# Mutations in a nanobody designed against a Rhodococcus DUF3263 protein

Target, a DUF3263 domain-containing protein from Rhodococcus: MMYSDDDAMLEFAKQWYPYGGGDDSDIFVEFGLPASAYFRRLAKLVEGSRGRRLSPEQIQGIRTVVRFRLARRQTAA

Starting nanobody, numbered sequentially along the chain: EVQLVESGGGLVQAGGSLRLSCAASGSIFGIFSSRWYRQAPGKQRELVASIGRNGFTLYVDSVKGRFTISRDNAENTLYLQMNSLKPEDTAVYYCWDMRLRMINGDYWGQGTQVTVSS

This is the structural model for those sequences.
């Protein structure tokens, strides 16, 4: 299988970053994570070696949505 | 364009069983989650069960132990085995897939009607 969990998280982010990054419920069903945990891991993935496969537009878009989603207090609680 | 077609619904007495099928017209299953939703008259569509990319399953409490979701990725088919059916299970059942949602946007098939008589 060509999709690891990290690959799937990035593929999900590539599709949904223009739309706010994905609904909390979809993230939980897909990855078993609360949204805050998903976006913290996504932040690391986009800056690591797997992020090299993304376009600059995708990188900036994902960074933006990570910043907005991690700033929301309800996910941190 | 990939489509989902639900089948296997019908009228069944309480305590009975049904097996729903969902055929995909293309190879989409296995990368992300596949799900069954249902919608009872006058209610919003609700999640029933999901099966994730790793094969892990989740169920709403009202169906745990009675329903089993499964998926055959080679045959492009999602299933819902429904046992010990109750009248409150009466609804139109819809299959759904995250990969397809990402490709086609919001898409719902016709669904398949399940009616459980007391």
């Amino acid at each position: 299988m060509m999709y690891s969990d990290d690959d799937a998280m990035l593929e999900f982010a590539k599709q949904w970053y223009p739309y706010g990054g994905g609904d909390d419920s979809d993230i939980f069903v897909e990855f078993g994570l609360p949204a805050s945990a998903y976006f913290r891991r996504l932040a690391k993935l986009v800056e690591g070696s797997r992020g090299r496969r993304l376009s600059p537009e995708q990188i900036q878009g994902i960074r933006t949505v990570v910043r907005f989603r991690l700033a929301r207090r309800q996910t941190a609680a | 364009e990939v489509q989902l077609v639900e089948s296997g619904g019908g009228l069944v007495q309480a305590g009975g069983s049904l097996r729903l099928s969902c055929a995909a017209s293309g190879s989409i299953f296995g990368i992300f989650s596949s799900r069954w939703y249902r919608q009872a008259p006058g209610k919003q569509r609700e999640l029933v069960a999901s099966i994730g990319r790793n094969g892990f399953t989740l169920y709403v409490d009202s169906v745990k132990g009675r329903f089993t979701i499964s998926r055959d990725n080679a045959e492009n088919t999602l299933y819902l085995q429904m046992n010990s059916l109750k009248p409150e299970d009466t609804a139109v059942y819809y299959c759904w897939d995250m990969r397809l949602r990402m490709i086609n946007g919001d898409y719902w098939g016709q669904g398949t009607q399940v009616t459980v008589s007391s």

All structures and binding outcomes here are computed predictions, and none has been tested experimentally.

## Variant 1: I103R

I103R replaces a CDR3 isoleucine that has no stable contact with the target. The predicted hold is neither tighter nor looser, so the starting design remains the baseline.

Arg103 reaches target Tyr19, and other contacts shift: binder Arg35 loses its salt bridge to target Asp26, while binder Arg53 trades a hydrogen bond to the backbone of target Tyr3 for one to that of Glu30. Gains and losses may cancel.

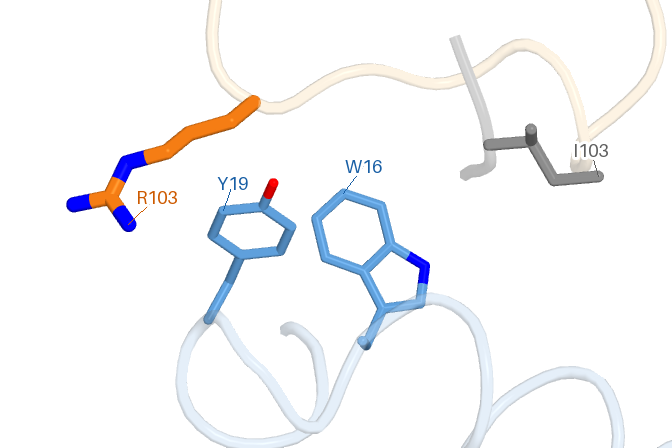
I103R near target Trp16 and Tyr19, with the old binder laid onto the new pose, the old side chain gray, the new one orange and target residues blue. Only one of the repeated predictions is pictured each time, with dashes for its possible hydrogen bonds; the description keeps to bonds found in a majority of the models.

## Variant 2: I31T and S50A

I31T changes a CDR1 residue resting against target Tyr3, and S50A a CDR2 residue that grazes target Val29. Relative to the baseline, the pair strengthens the predicted association, and both mutations are carried forward.

Thr31 and Ala50 keep the same partners, while binder Met102 loses its backbone hydrogen bond to target Gln15. These contacts do not explain the gain, and this variant cannot apportion it between the mutations.

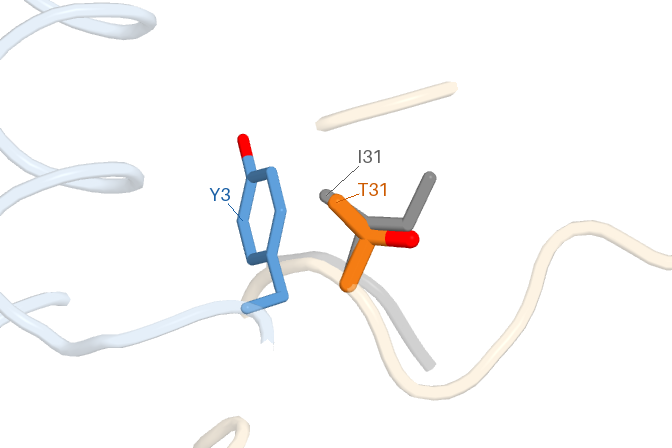
I31T beside target Tyr3.

## Variant 3: S33V

S33V alters a CDR1 serine that hydrogen-bonds to target Glu30 through both its backbone and its side chain. The model suggests that this leaves affinity far lower than before.

No reliable binding arrangement emerges. Valine has no hydroxyl to offer the carboxylate, and its branched side chain may also crowd the neighbouring backbone bond.

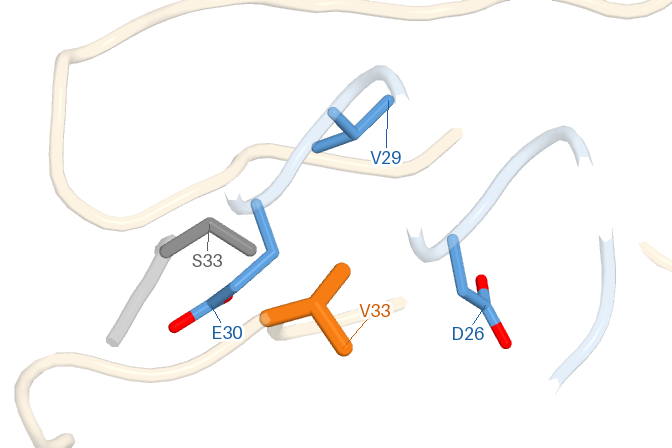
S33V with target Asp26, Val29 and Glu30.

## Variant 4: G52P

G52P replaces a CDR2 glycine with no persistent target contact. The prediction comes out better, and Pro52 joins the baseline.

The proline only brushes target Val29 and Glu30. Its ring restricts the backbone, so the benefit may come from steadying the loop just before binder Arg53, which contacts the target's N-terminal end.

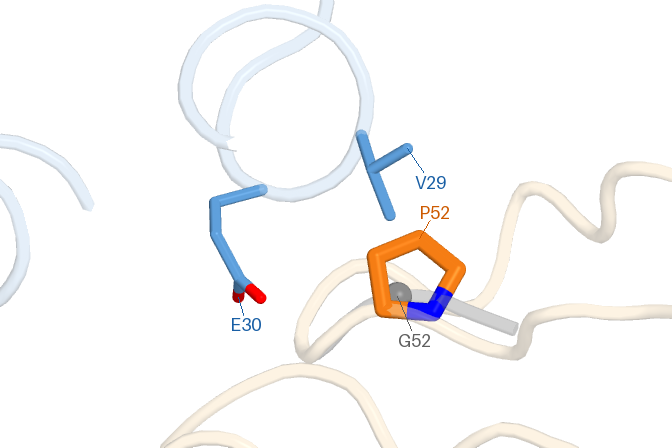
G52P near target Val29 and Glu30.

## Variant 5: F32Y and R101K

F32Y modifies the CDR1 ring lying against target Ala8, Glu11, Phe12 and Glu30, while R101K changes a CDR3 residue lying on target Trp16. Under these mutations, predicted affinity holds steady, and neither is retained.

Tyr32 loses Glu11 but keeps the other partners and hydrogen-bonds to the backbone of target Ala8 and Phe12. Lys101 stays on Trp16, and binder Asn54 gains a hydrogen bond to target Asp5. The new bonds may merely repay the cost of taking polar groups out of water.

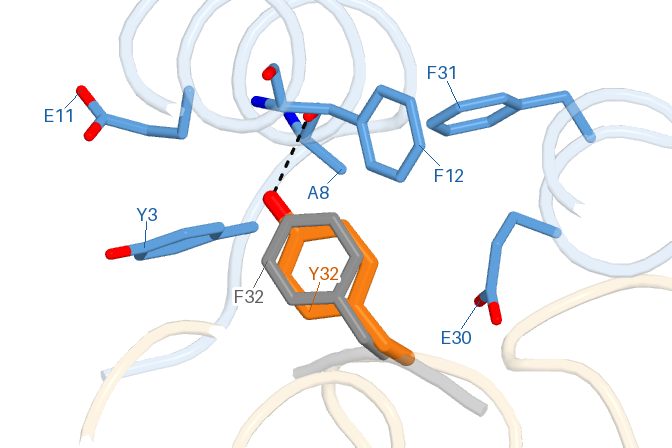
F32Y among target Ala8, Glu11, Phe12 and Glu30.

## Variant 6: R99F

R99F exchanges a CDR3 arginine that does not consistently touch the target. The modelled hold becomes looser.

Phe99 finds no lasting partner either, so direct contacts do not account for the result. Losing a positive charge near an acidic target surface is one possible cause, and altered loop shape is another.

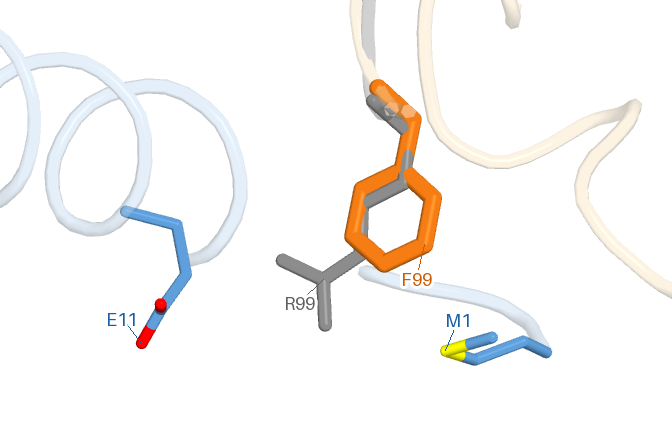
R99F with target Met1 and Glu11.

## Variant 7: T31I

T31I restores the original isoleucine in place of the CDR1 threonine that touches target Tyr3. Relative to the baseline, this weakens the predicted association, so Thr31 stays.

Ile31 also touches Tyr3. The reversal isolates a preference for threonine in this background, perhaps because a smaller, polar side chain suits a partly exposed position. The contribution of Ala50 remains unknown.

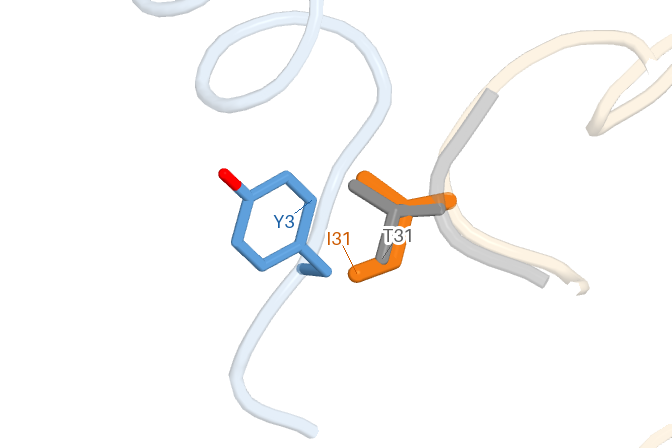
T31I beside target Tyr3.

## Variant 8: S33R

S33R puts a long, positive side chain in place of the CDR1 serine bonded to target Glu30. The model suggests much lower affinity than before.

Although arginine could in principle pair with glutamate, the nanobody cannot be placed on the target with confidence. Taken with S33V, this implies that the position needs a small hydrogen-bond donor and that opposite charge cannot make up for poor fit.

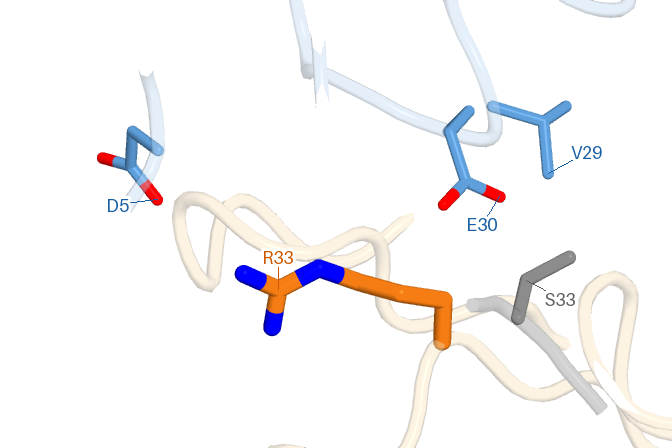
S33R with target Asp5, Val29 and Glu30.

## Variant 9: R53N and R101V

R53N replaces the CDR2 arginine that forms a salt bridge with target Asp5, leans on Tyr3 and hydrogen-bonds to its backbone. R101V shortens the CDR3 side chain on target Trp16. The predicted outcome is worse.

Asn53 has no stable target contact, whereas Val101 still meets Trp16. Asparagine's shorter reach and lack of charge are the likelier cause, although a cost from valine cannot be excluded.

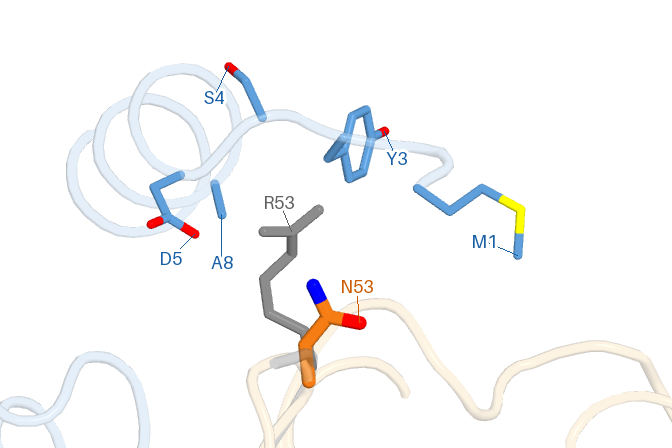
R53N near target Tyr3, Ser4, Asp5 and Ala8.

## Variant 10: F32A and P52Y

F32A removes the CDR1 ring that contacts target Ala8, Glu11, Phe12 and Glu30. P52Y enlarges the CDR2 residue that skims target Val29 and Glu30. Under this pair, predicted affinity drops steeply.

The model settles on no dependable complex. Alanine could leave a cavity, and tyrosine could crowd the target or relax the loop, but the two effects cannot be separated.

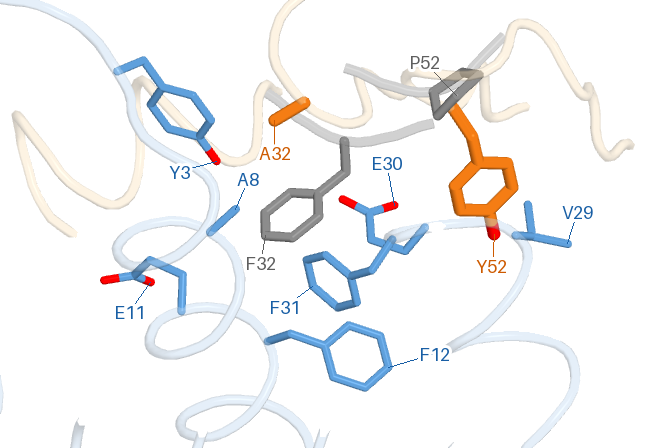
F32A and P52Y with target Ala8, Glu11, Phe12, Val29 and Glu30.

## Variant 11: L58F

L58F changes a CDR2 leucine that sits against target Val29. The predicted hold is about as tight as before, and leucine is kept.

Phe58 touches target Phe28 as well as Val29. This hydrophobic patch appears to accept either side chain without rewarding the extra bulk.

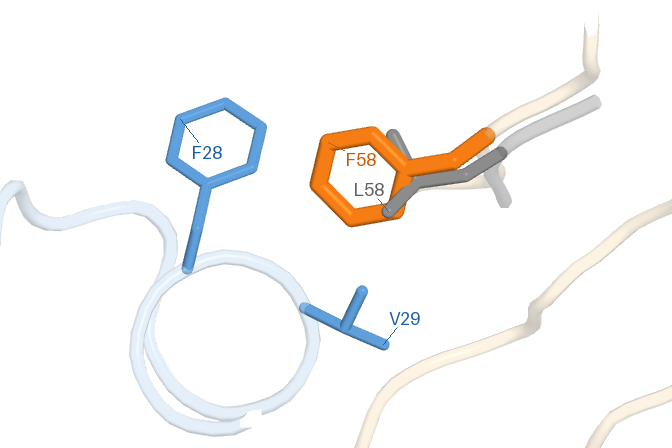
L58F against target Phe28 and Val29.

## Variant 12: M98R

M98R introduces a charge in place of the CDR3 methionine nestled against target Phe12, Asp26 and Glu30. Relative to the baseline, it greatly weakens the predicted association.

No trustworthy pose is found, despite the acidic neighbours. Methionine probably supplies a flexible, nonpolar fit against Phe12 that a bulkier charged group cannot reproduce. Arginine might also compete with binder Arg35, which already pairs with both acids.

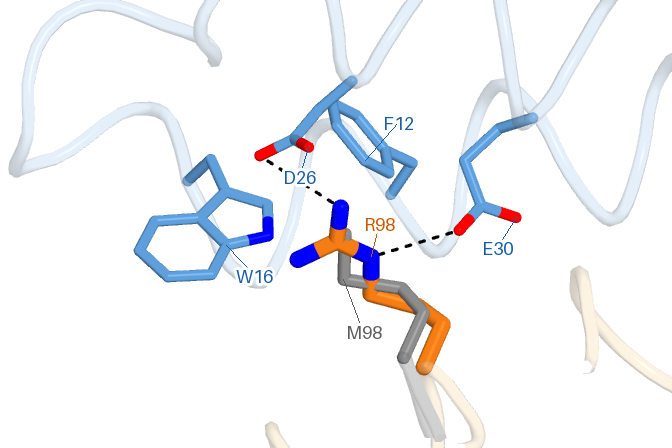
M98R among target Phe12, Trp16, Asp26 and Glu30.

## Variant 13: R53I

R53I substitutes a branched hydrophobic residue for the CDR2 arginine that engages target Tyr3 and Asp5. The model suggests that affinity ends up far below that of the baseline.

The binding geometry becomes uncertain. Isoleucine can form neither the salt bridge nor the side-chain hydrogen bond, and this single mutation shows that the prediction depends on position 53. The milder loss in the Asn53 variant hints that a nonpolar group beside Asp5 carries an added penalty.

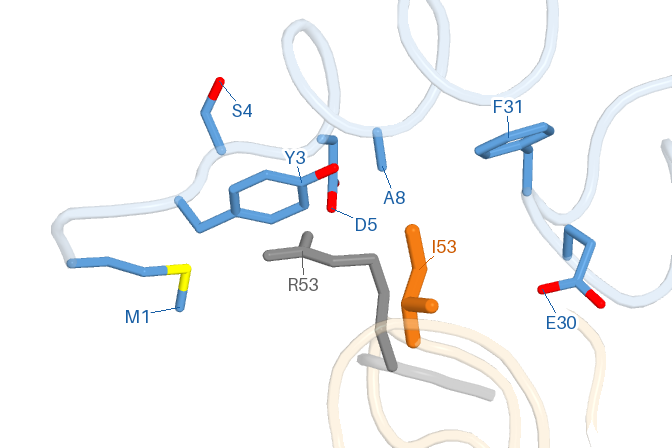
R53I near target Tyr3, Asp5 and Ala8, with the variant laid onto the earlier design's pose.

## Variant 14: I103R

I103R returns, now on a baseline carrying Thr31, Ala50 and Pro52, where CDR3 residue Ile103 still lacks a stable target contact. This time the prediction is better, and Arg103 is carried forward.

The arginine makes no steady contact either, so the interface offers no direct explanation. Long-range attraction to the acidic target or an effect on CDR3 shape is possible. Since the same mutation was neutral in the starting design, any benefit seems to depend on the background.

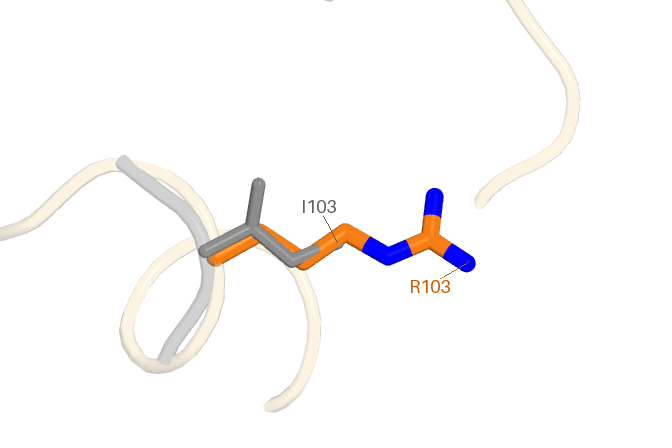
I103R, with no target residue close enough to be drawn.

## Variant 15: F32S

F32S places a small, polar residue where the CDR1 phenylalanine meets target Ala8, Glu11, Phe12 and Glu30. Under this mutation, predicted affinity falls sharply.

The model yields no convincing docked arrangement. With nothing else changed, the loss belongs to position 32, and it suggests that the ring is needed to fill the space between the helical segments bearing Phe12 and Glu30.

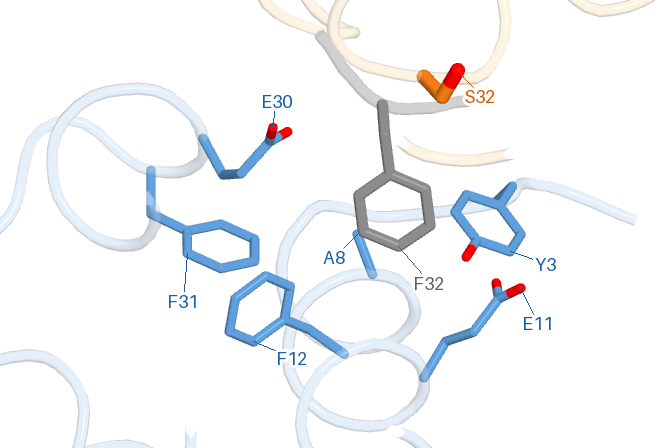
F32S among target Ala8, Glu11, Phe12 and Glu30, with the variant laid onto the earlier design's pose.

## Variant 16: F32L and P52S

F32L swaps that same CDR1 ring for an aliphatic side chain, and P52S replaces the CDR2 proline lightly touching target Val29 and Glu30. The modelled hold is much looser.

The complex is not reliably defined. Leucine is hydrophobic but lacks the flat aromatic face, while serine gives up proline's backbone restraint. Either or both could be responsible.

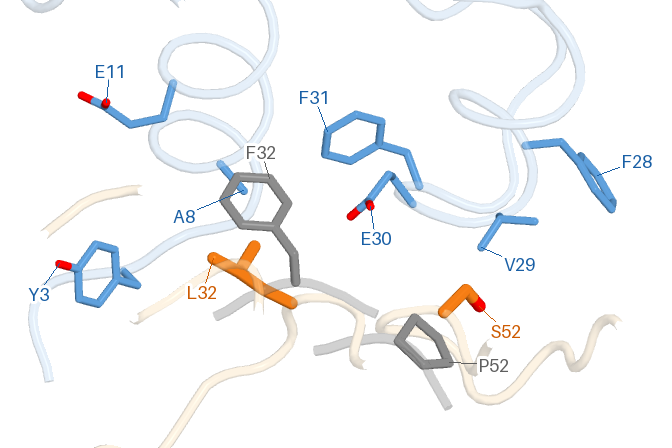
F32L and P52S with target Ala8, Glu11, Val29 and Glu30.

## Variant 17: F32K and M102Y

F32K brings a positive charge to the CDR1 position flanked by target Glu11 and Glu30. M102Y replaces a CDR3 methionine that contacts target Glu11, Phe12, Gln15 and Trp16 and, in this baseline, makes a backbone hydrogen bond to Gln15. Together they severely weaken the predicted association.

The nanobody's placement is again unresolved. Lysine probably matches the nonpolar surface of Ala8 and Phe12 poorly, and tyrosine may be too rigid for the methionine's site, but neither mutation is tested alone.

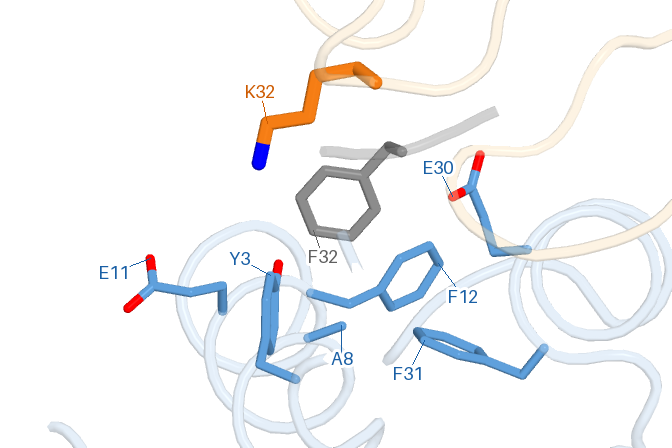
F32K among target Ala8, Glu11, Phe12 and Glu30.

## Variant 18: F32H

F32H puts a smaller, polar ring in place of the CDR1 phenylalanine contacting target Ala8, Glu11, Phe12 and Glu30. The model suggests that it leaves affinity far lower than before.

His32 touches Ala8 and hydrogen-bonds to Glu30, but loses Glu11 and Phe12. The new bond apparently cannot replace the broad nonpolar contact of a six-membered ring.

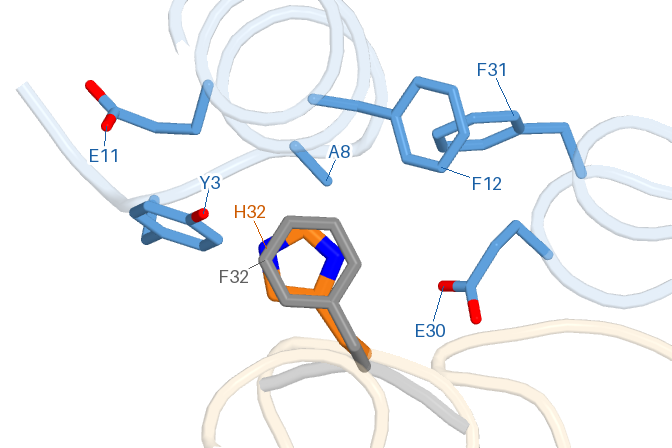
F32H among target Ala8, Glu11, Phe12 and Glu30.

## The final design and the target's preferences

The best design is variant 14, which carries I31T, S50A, G52P and I103R. It is predicted to bind far better than the starting nanobody, although confidence in its interface is only moderate.

Final sequence: EVQLVESGGGLVQAGGSLRLSCAASGSIFGTFSSRWYRQAPGKQRELVAAIPRNGFTLYVDSVKGRFTISRDNAENTLYLQMNSLKPEDTAVYYCWDMRLRMRNGDYWGQGTQVTVSS

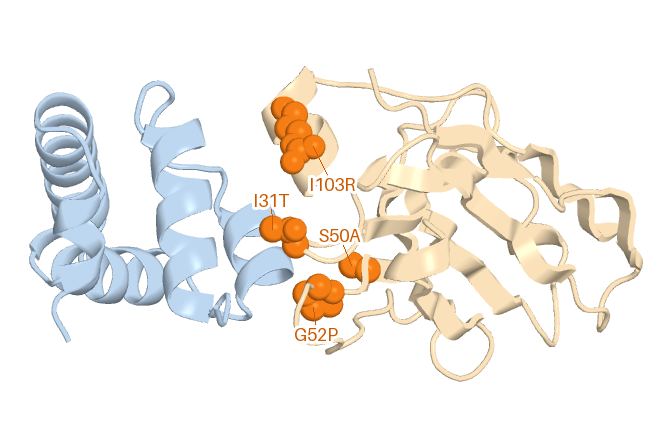
The final complex, with the target pale blue, the binder pale orange and side chains that differ from the start shown as orange spheres.

The predictions favor a binder that covers the nonpolar parts of the target's helices while pairing with the surrounding acids. Four binder positions stand out: a large aromatic ring at 32 against target Ala8 and Phe12, with phenylalanine or apparently tyrosine serving; a small serine at 33 bonded to target Glu30; arginine at 53 reaching target Tyr3 and Asp5; and a flexible, nonpolar methionine at 98 beside target Phe12.

Binder Arg35 bridges to target Asp26 and Glu30, and binder Met102 lies along the helix from Glu11 to Trp16, though neither is varied alone. Leucine and phenylalanine do equally well at 58, and target Trp16 stays in contact with arginine, lysine or valine at 101.

The modelled gains come from positions with little or no direct contact, favoring Thr31, Pro52 and, in their company, Arg103. The predictions argue against shrinking the ring at 32, enlarging Ser33, removing the charge at 53 or replacing Arg99 with phenylalanine. They also disfavor arginine at 33 and 98, where fit appears to matter more than the nearby negative charge.